Researcher: The target is the K structural protein from Mycobacteriales, or possibly one domain of it: MTSISVKTLPTYRGENRSWLQSAHGTDPNANPNVTLDVSLFTQATHYPDGFVPSGMVLGKVTATGLYGPYDNSATDGREVAAGHLYGSLPVEGETKVGGALVVHGFVDAAKLPANSGLDANARADLKLIIYTN

The starting design is a 63-residue minibinder: MSRKERAELRAELRKMREDYYANREEIRAHYKENGAEEFETEEMIERIFDEMDRDIDDMPDDQ

Predicted structure:
């Protein structure tokens, strides 16, 4: 008997997206697709349970085009906030994972995950996002 | 959301629109750098502002 096996893919929504207050910021066609470089993340800080959480602030490494955690003290491009990760991503044992990036809309900073990386400079970088907290 | 808070968000959106036109090239370049090239037209940006204005209307009242 021939069977068709289909791996379940992560949804666009992620699990806990209460930080995102815009229905329009969740339009799949409005969310850029990005590739995260997992080696840029720290397990204890960013994915202690194996997931990089929805809402993490990301920055792009200019030389590679891959995304890591926003870091205002970086010099490789991640010092400029690129957006918020749309959905939680399982990263345990991976080198690269794909995700979606939220770049406009309303964000409730009080509901972002711990260690999201959001600071005053990231808020200023994300010029099409209004933070309601 | 109170009436005052809603008015504050509309003022912030108005300022964002003003800042966009003052910094048009920089903001469009940031959007393009992050892979949203299909949304960097003036039509797309105007749609974003309209949608955010509607998002403010859709936020729950808490009077």

Where does it sit?

Modeller: Its two helices lie mainly against target loops, including V103 to F106 and K127 to T132, which offer several nonpolar side chains. Every structure and outcome here is a computed view of that interface, not a laboratory measurement.

Researcher: What does F to R at position 49 of the binder do?

Modeller: F49, in helix 2, rests against target L128. Predicted affinity is far lower, and the mutant cannot be placed reliably. A charged group probably suits that leucine poorly. The starting design remains the parent sequence, which changes only when a mutant beats it.

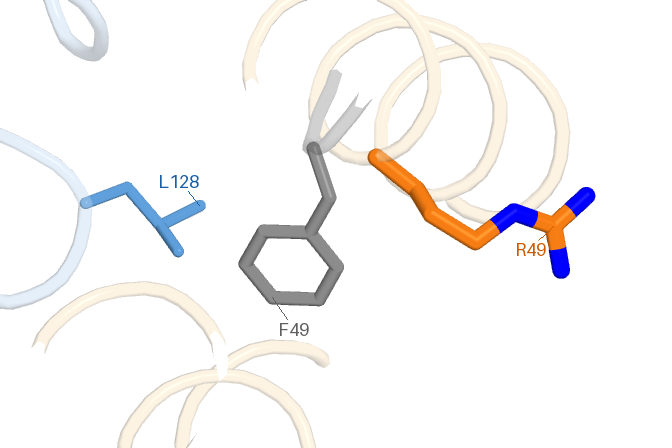
F to R at position 49 is overlaid on the parent pose near target L128, with the old side chain gray, the new orange and the target blue. These views use one predicted model apiece and draw its polar contacts as dashes; some don't hold up in repeat predictions, and the text doesn't count them.

Researcher: And F to K at position 49 with M to Y at position 52?

Modeller: F49 touches target L128, while M52, a turn along, meets target G105, F106 and I130. This is a much poorer predicted binder, with no dependable docking arrangement. Lost nonpolar packing is plausible, though either replacement could be responsible.

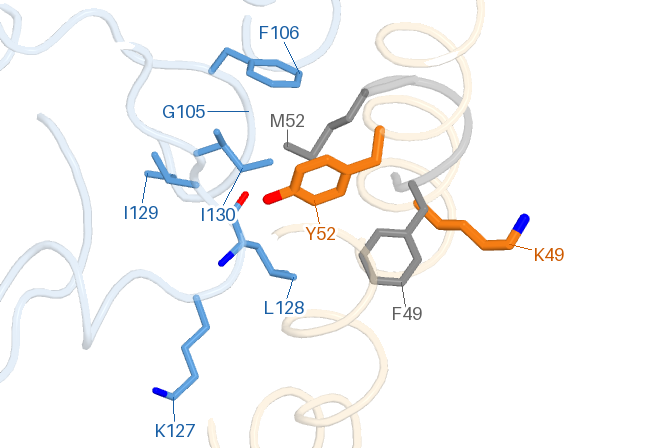
F to K at position 49 and M to Y at position 52 are overlaid on the parent pose near target F106, L128 and I130.

Researcher: What about F to G at position 49?

Modeller: Removing the ring that meets target L128 is predicted to diminish binding sharply. No trustworthy pose emerges. Glycine adds no charge, so losing the large hydrophobic side chain seems damaging enough.

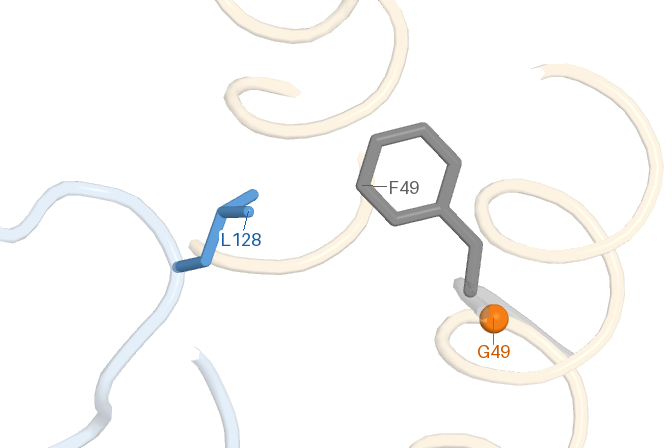
F to G at position 49 appears beside target L128.

Researcher: I to V at position 56?

Modeller: I56, in helix 2, leans on target F106. Predicted affinity is about the same. Valine keeps that contact, suggesting the extra carbon is dispensable.

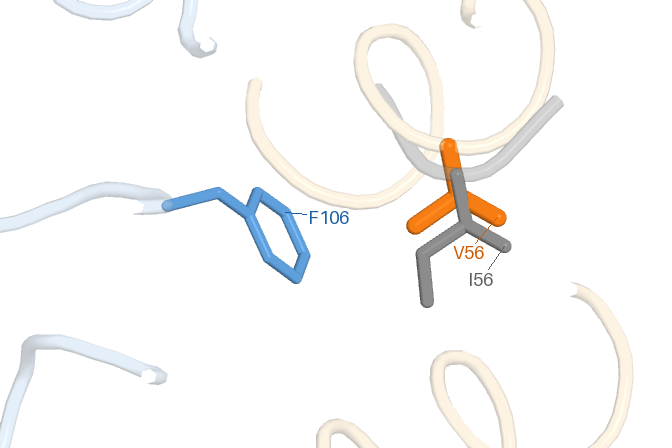
I to V at position 56 appears beside target F106.

Researcher: How does D to H at position 55 fare?

Modeller: D55, also in helix 2, hydrogen-bonds to target S22 and lies against S22 and F106. The modelled interaction gets weaker. Histidine retains the packing but bonds to the target's Q21 backbone instead, apparently an inadequate substitute.

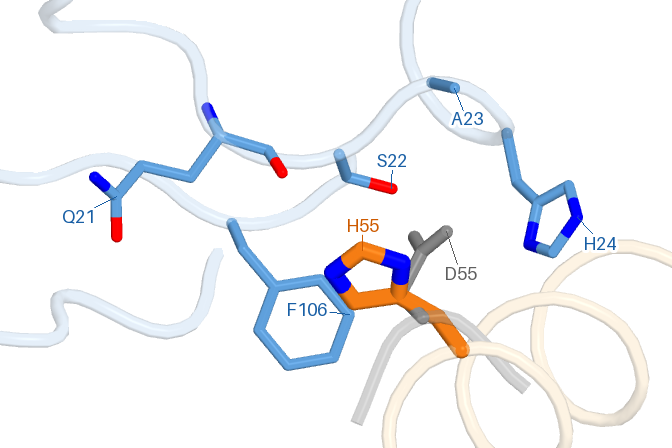
D to H at position 55 is shown with target Q21, S22 and F106.

Researcher: E to D at position 12, together with I to F at position 27?

Modeller: In helix 1, E12 touches target I130, and I27 touches target K127 and L128. The calculation has no real preference. Those contacts persist, and binder E26 gains a salt bridge to target K127 without evident net benefit.

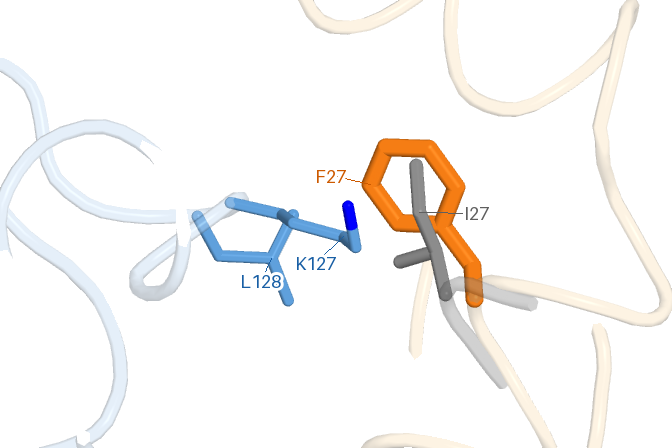
I to F at position 27 is shown with target K127 and L128.

Researcher: N to M at position 34, plus D to Y at position 55?

Modeller: N34, in helix 1, hydrogen-bonds to target Y67 and touches A82 and L101; D55 bonds to target S22. The pair is disfavored by the calculation. Methionine keeps only target A82, while tyrosine bonds to the target's Q21 backbone. Binder L9 and M59 also lose target T132 and F106, respectively. The two missing hydrogen bonds may matter, but their effects are entangled.

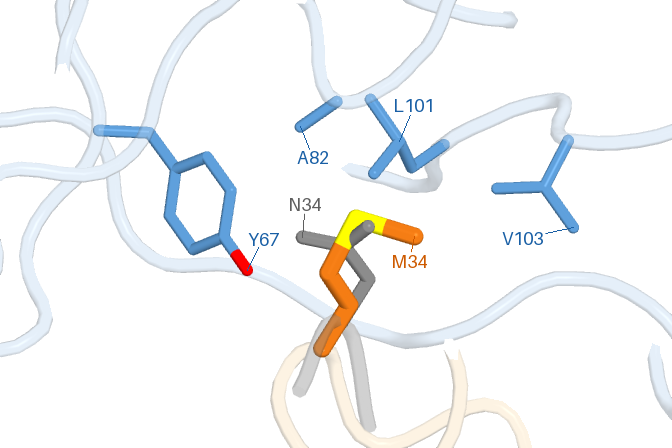
N to M at position 34 is shown with target Y67, A82 and L101.

Researcher: D to L at position 55, alone?

Modeller: This exchanges the aspartate bonded to target S22, and predicted affinity is lower. Leucine touches target H24 and F106, but its side chain cannot hydrogen-bond, which likely explains the decline.

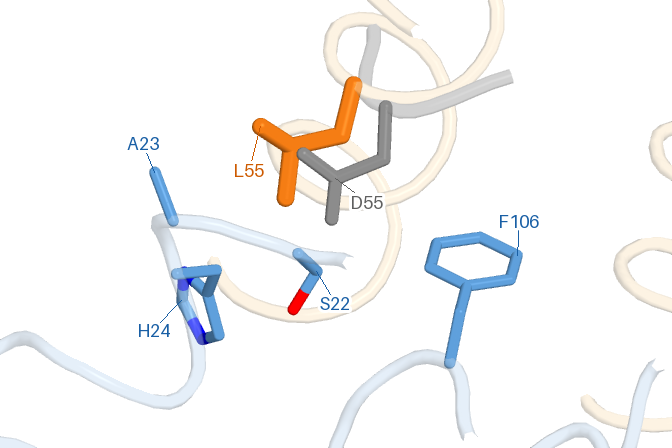
D to L at position 55 appears with target S22, H24 and F106.

Researcher: E to Q at position 33?

Modeller: E33, in helix 1, bonds through its backbone to target K60. Predicted binding is essentially unchanged. The bond survives, as expected for a main-chain contact, while binder E51 trades packing against target H24 for a hydrogen bond to T26.

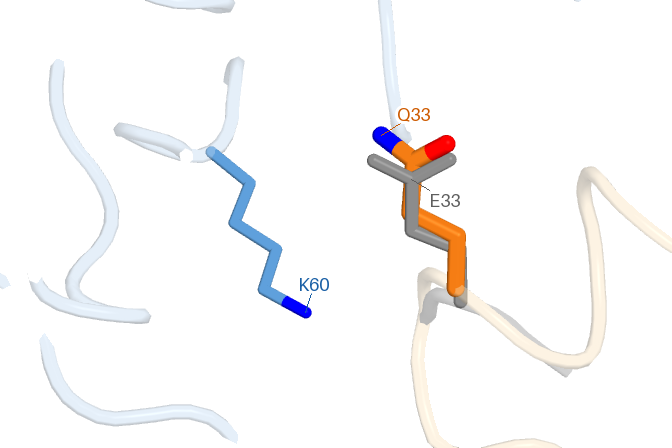
E to Q at position 33 appears beside target K60.

Researcher: What of I to L at position 27 with D to T at position 55?

Modeller: I27 contacts target K127 and L128; D55 contacts target S22 and F106. The mutant is a poorer predicted binder. Leucine loses L128 and threonine loses S22, and either loss could contribute.

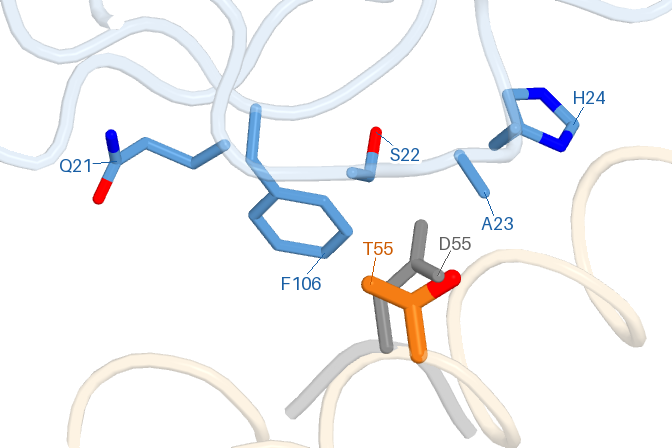
D to T at position 55 is shown with target S22 and F106.

Researcher: M to I at position 16?

Modeller: M16, in helix 1, spans target L128, I129 and I130. The replacement is predicted to diminish binding. Isoleucine misses I129, while binder R54 and D55 gain contacts with target H24. It may fit less comfortably, but the contacts do not establish why.

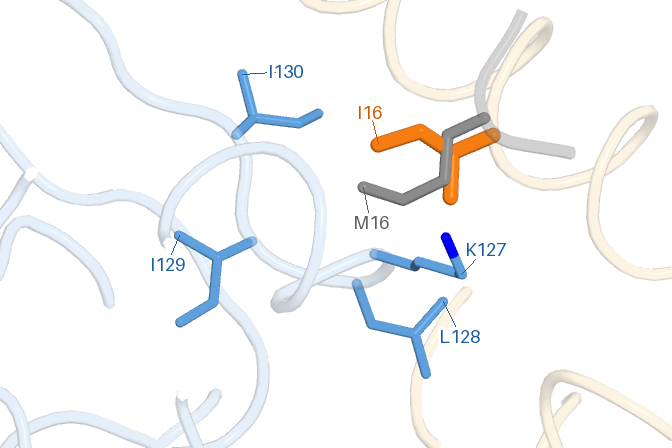
M to I at position 16 appears alongside target K127 to I130.

Researcher: R to K at position 54?

Modeller: R54, in helix 2, only grazes target H24. The modelled interaction holds level. Lysine makes no lasting contact, so this position seems peripheral.

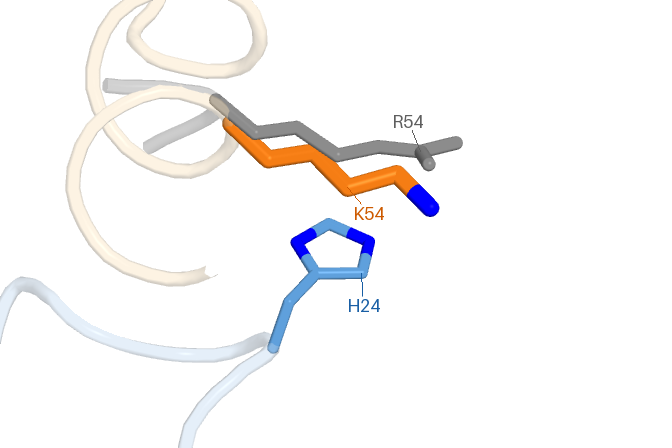
R to K at position 54 appears near target H24.

Researcher: And M to V at position 16?

Modeller: Again the methionine covers target L128 through I130. Predicted affinity hardly moves. Valine misses I129 just as isoleucine does, so that loss cannot explain their different outcomes.

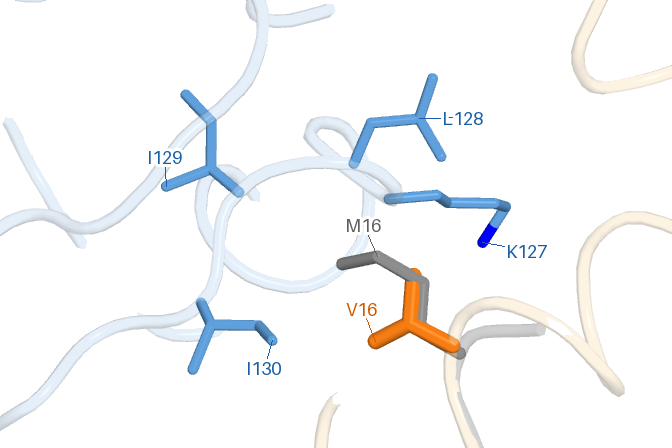
M to V at position 16 appears alongside target K127 to I130.

Researcher: M to H at position 16, combined with H to Y at position 30?

Modeller: M16 covers that same stretch, while H30, further along helix 1, brushes target V80 to A82, D125 and L126. The calculation disfavors this mutant. H16 retains only target I130; Y30 presses against target V80 and D125 and bonds to the A81 and D125 backbones. A polar residue losing target L128 may outweigh those gains, though neither replacement is isolated.

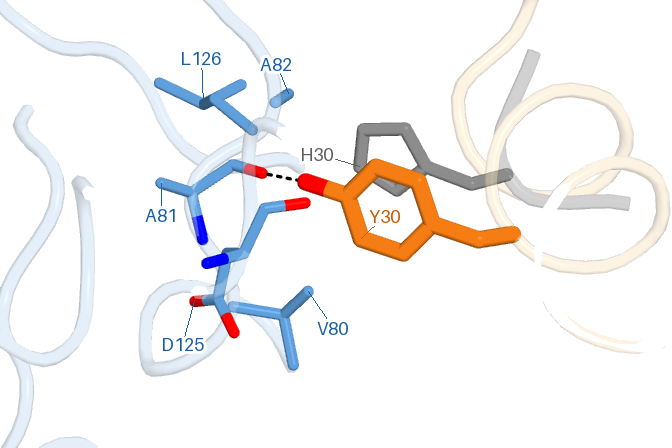
H to Y at position 30 is shown with target V80, A81 and D125.

Researcher: D to K at position 55?

Modeller: Reversing the charge beside target S22 and F106 gives a weaker modelled interaction. Lysine still touches both but bonds to the target's Q21 backbone. Every replacement here loses the S22 hydrogen bond, making that the likeliest shared cause.

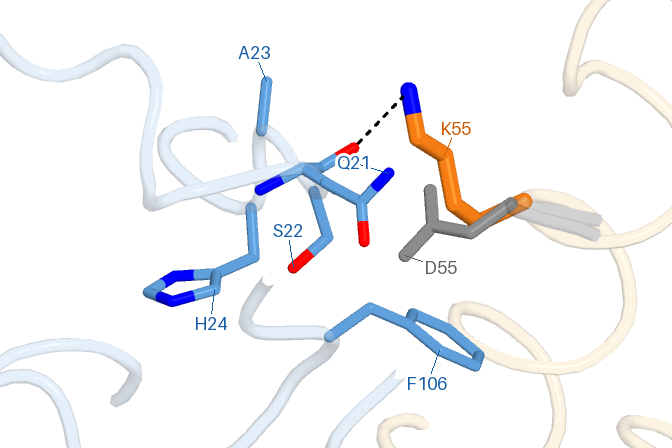
D to K at position 55 is shown with target Q21, S22 and F106.

Researcher: E to R at position 12 with E to D at position 42?

Modeller: E12 rests on target I130; E42, in helix 2, has no persistent partner on the target. Together the replacements are predicted to boost binding, and both enter the parent sequence. R12 keeps I130 and adds a hydrogen bond to the target's Y131 backbone, while D42 stays unengaged. Arginine's reach and hydrogen-bond donors offer a plausible explanation, but its contribution is not separated from D42's.

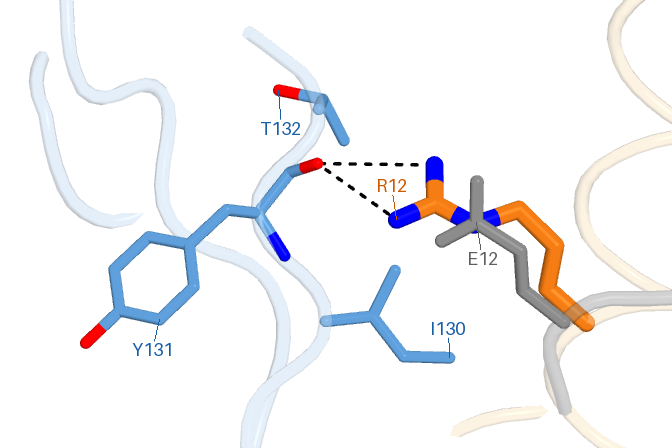
E to R at position 12 appears with target I130, Y131 and T132.

Researcher: A to W at position 36 and R to N at position 47?

Modeller: A36, in the connecting loop, lightly touches target P32; R47, in helix 2, makes no regular contact. Predicted affinity stays similar, so neither is kept. Tryptophan lies against target P32 and L101, but binder N34 loses target A82, perhaps cancelling the gain. N47 remains unengaged.

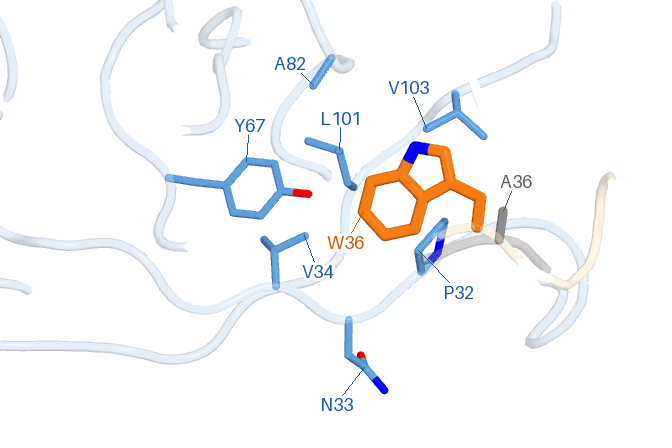
A to W at position 36 appears with target P32, A82 and L101.

Researcher: M to G at position 44?

Modeller: M44, in helix 2, has no consistent contact with the target. The modelled interaction gets stronger, and G44 joins the parent sequence. Glycine has none either, so the contacts leave this improvement unexplained.

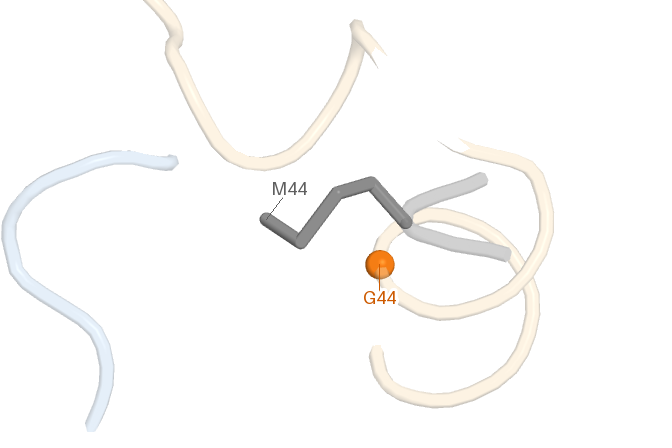
M to G at position 44 is shown with no target residue close enough to draw.

Researcher: L to I at position 9?

Modeller: L9, in helix 1, sits against target F106. Predicted affinity is lower, so leucine stays. Isoleucine still reaches F106; its branching near the backbone may suit the helix less, though the contacts reveal no cause.

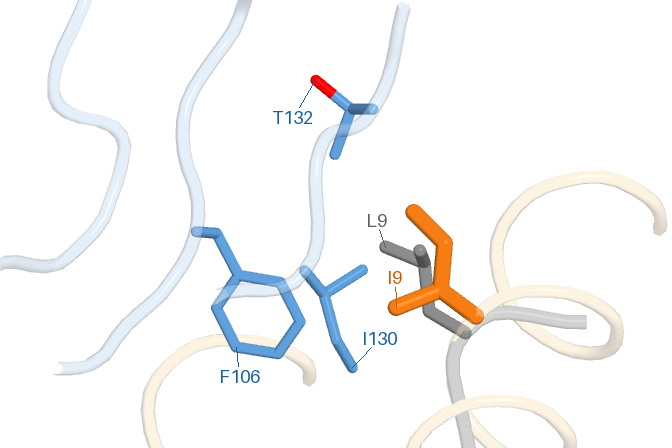
L to I at position 9 appears with target F106, I130 and T132.

Researcher: Which design comes out best overall?

Modeller: The one carrying E to R at position 12, E to D at position 42 and M to G at position 44. It is a far better predicted binder than the start, with a confidently modelled interface: MSRKERAELRARLRKMREDYYANREEIRAHYKENGAEEFETDEGIERIFDEMDRDIDDMPDDQ

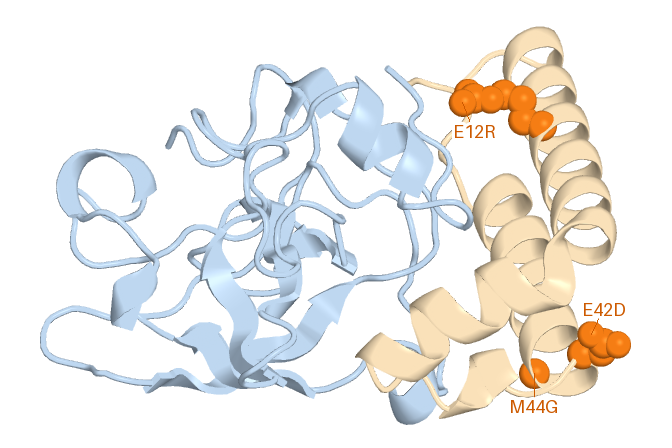
The final complex shows the target in pale blue and the binder in pale orange, with side chains differing from the start as orange spheres.

Researcher: What does this target want from a binder?

Modeller: The predictions favor hydrophobic cover over target F106, L128 and I130: a large nonpolar residue like phenylalanine at binder position 49, leucine over isoleucine at 9, and further packing from L13, M16, I27, M52 and I56. Valine is tolerated at 16 and 56.

Around that patch, they favor aspartate at 55, bonded to target S22, and arginine at 12, reaching the target's Y131 backbone, at least alongside D42. Binder N34 supplies a bond to target Y67, and G44 is favored for unclear reasons. They argue against charge or glycine at 49, isoleucine at 16, and giving up the S22 bond. Extra contacts alone do not guarantee higher predicted affinity.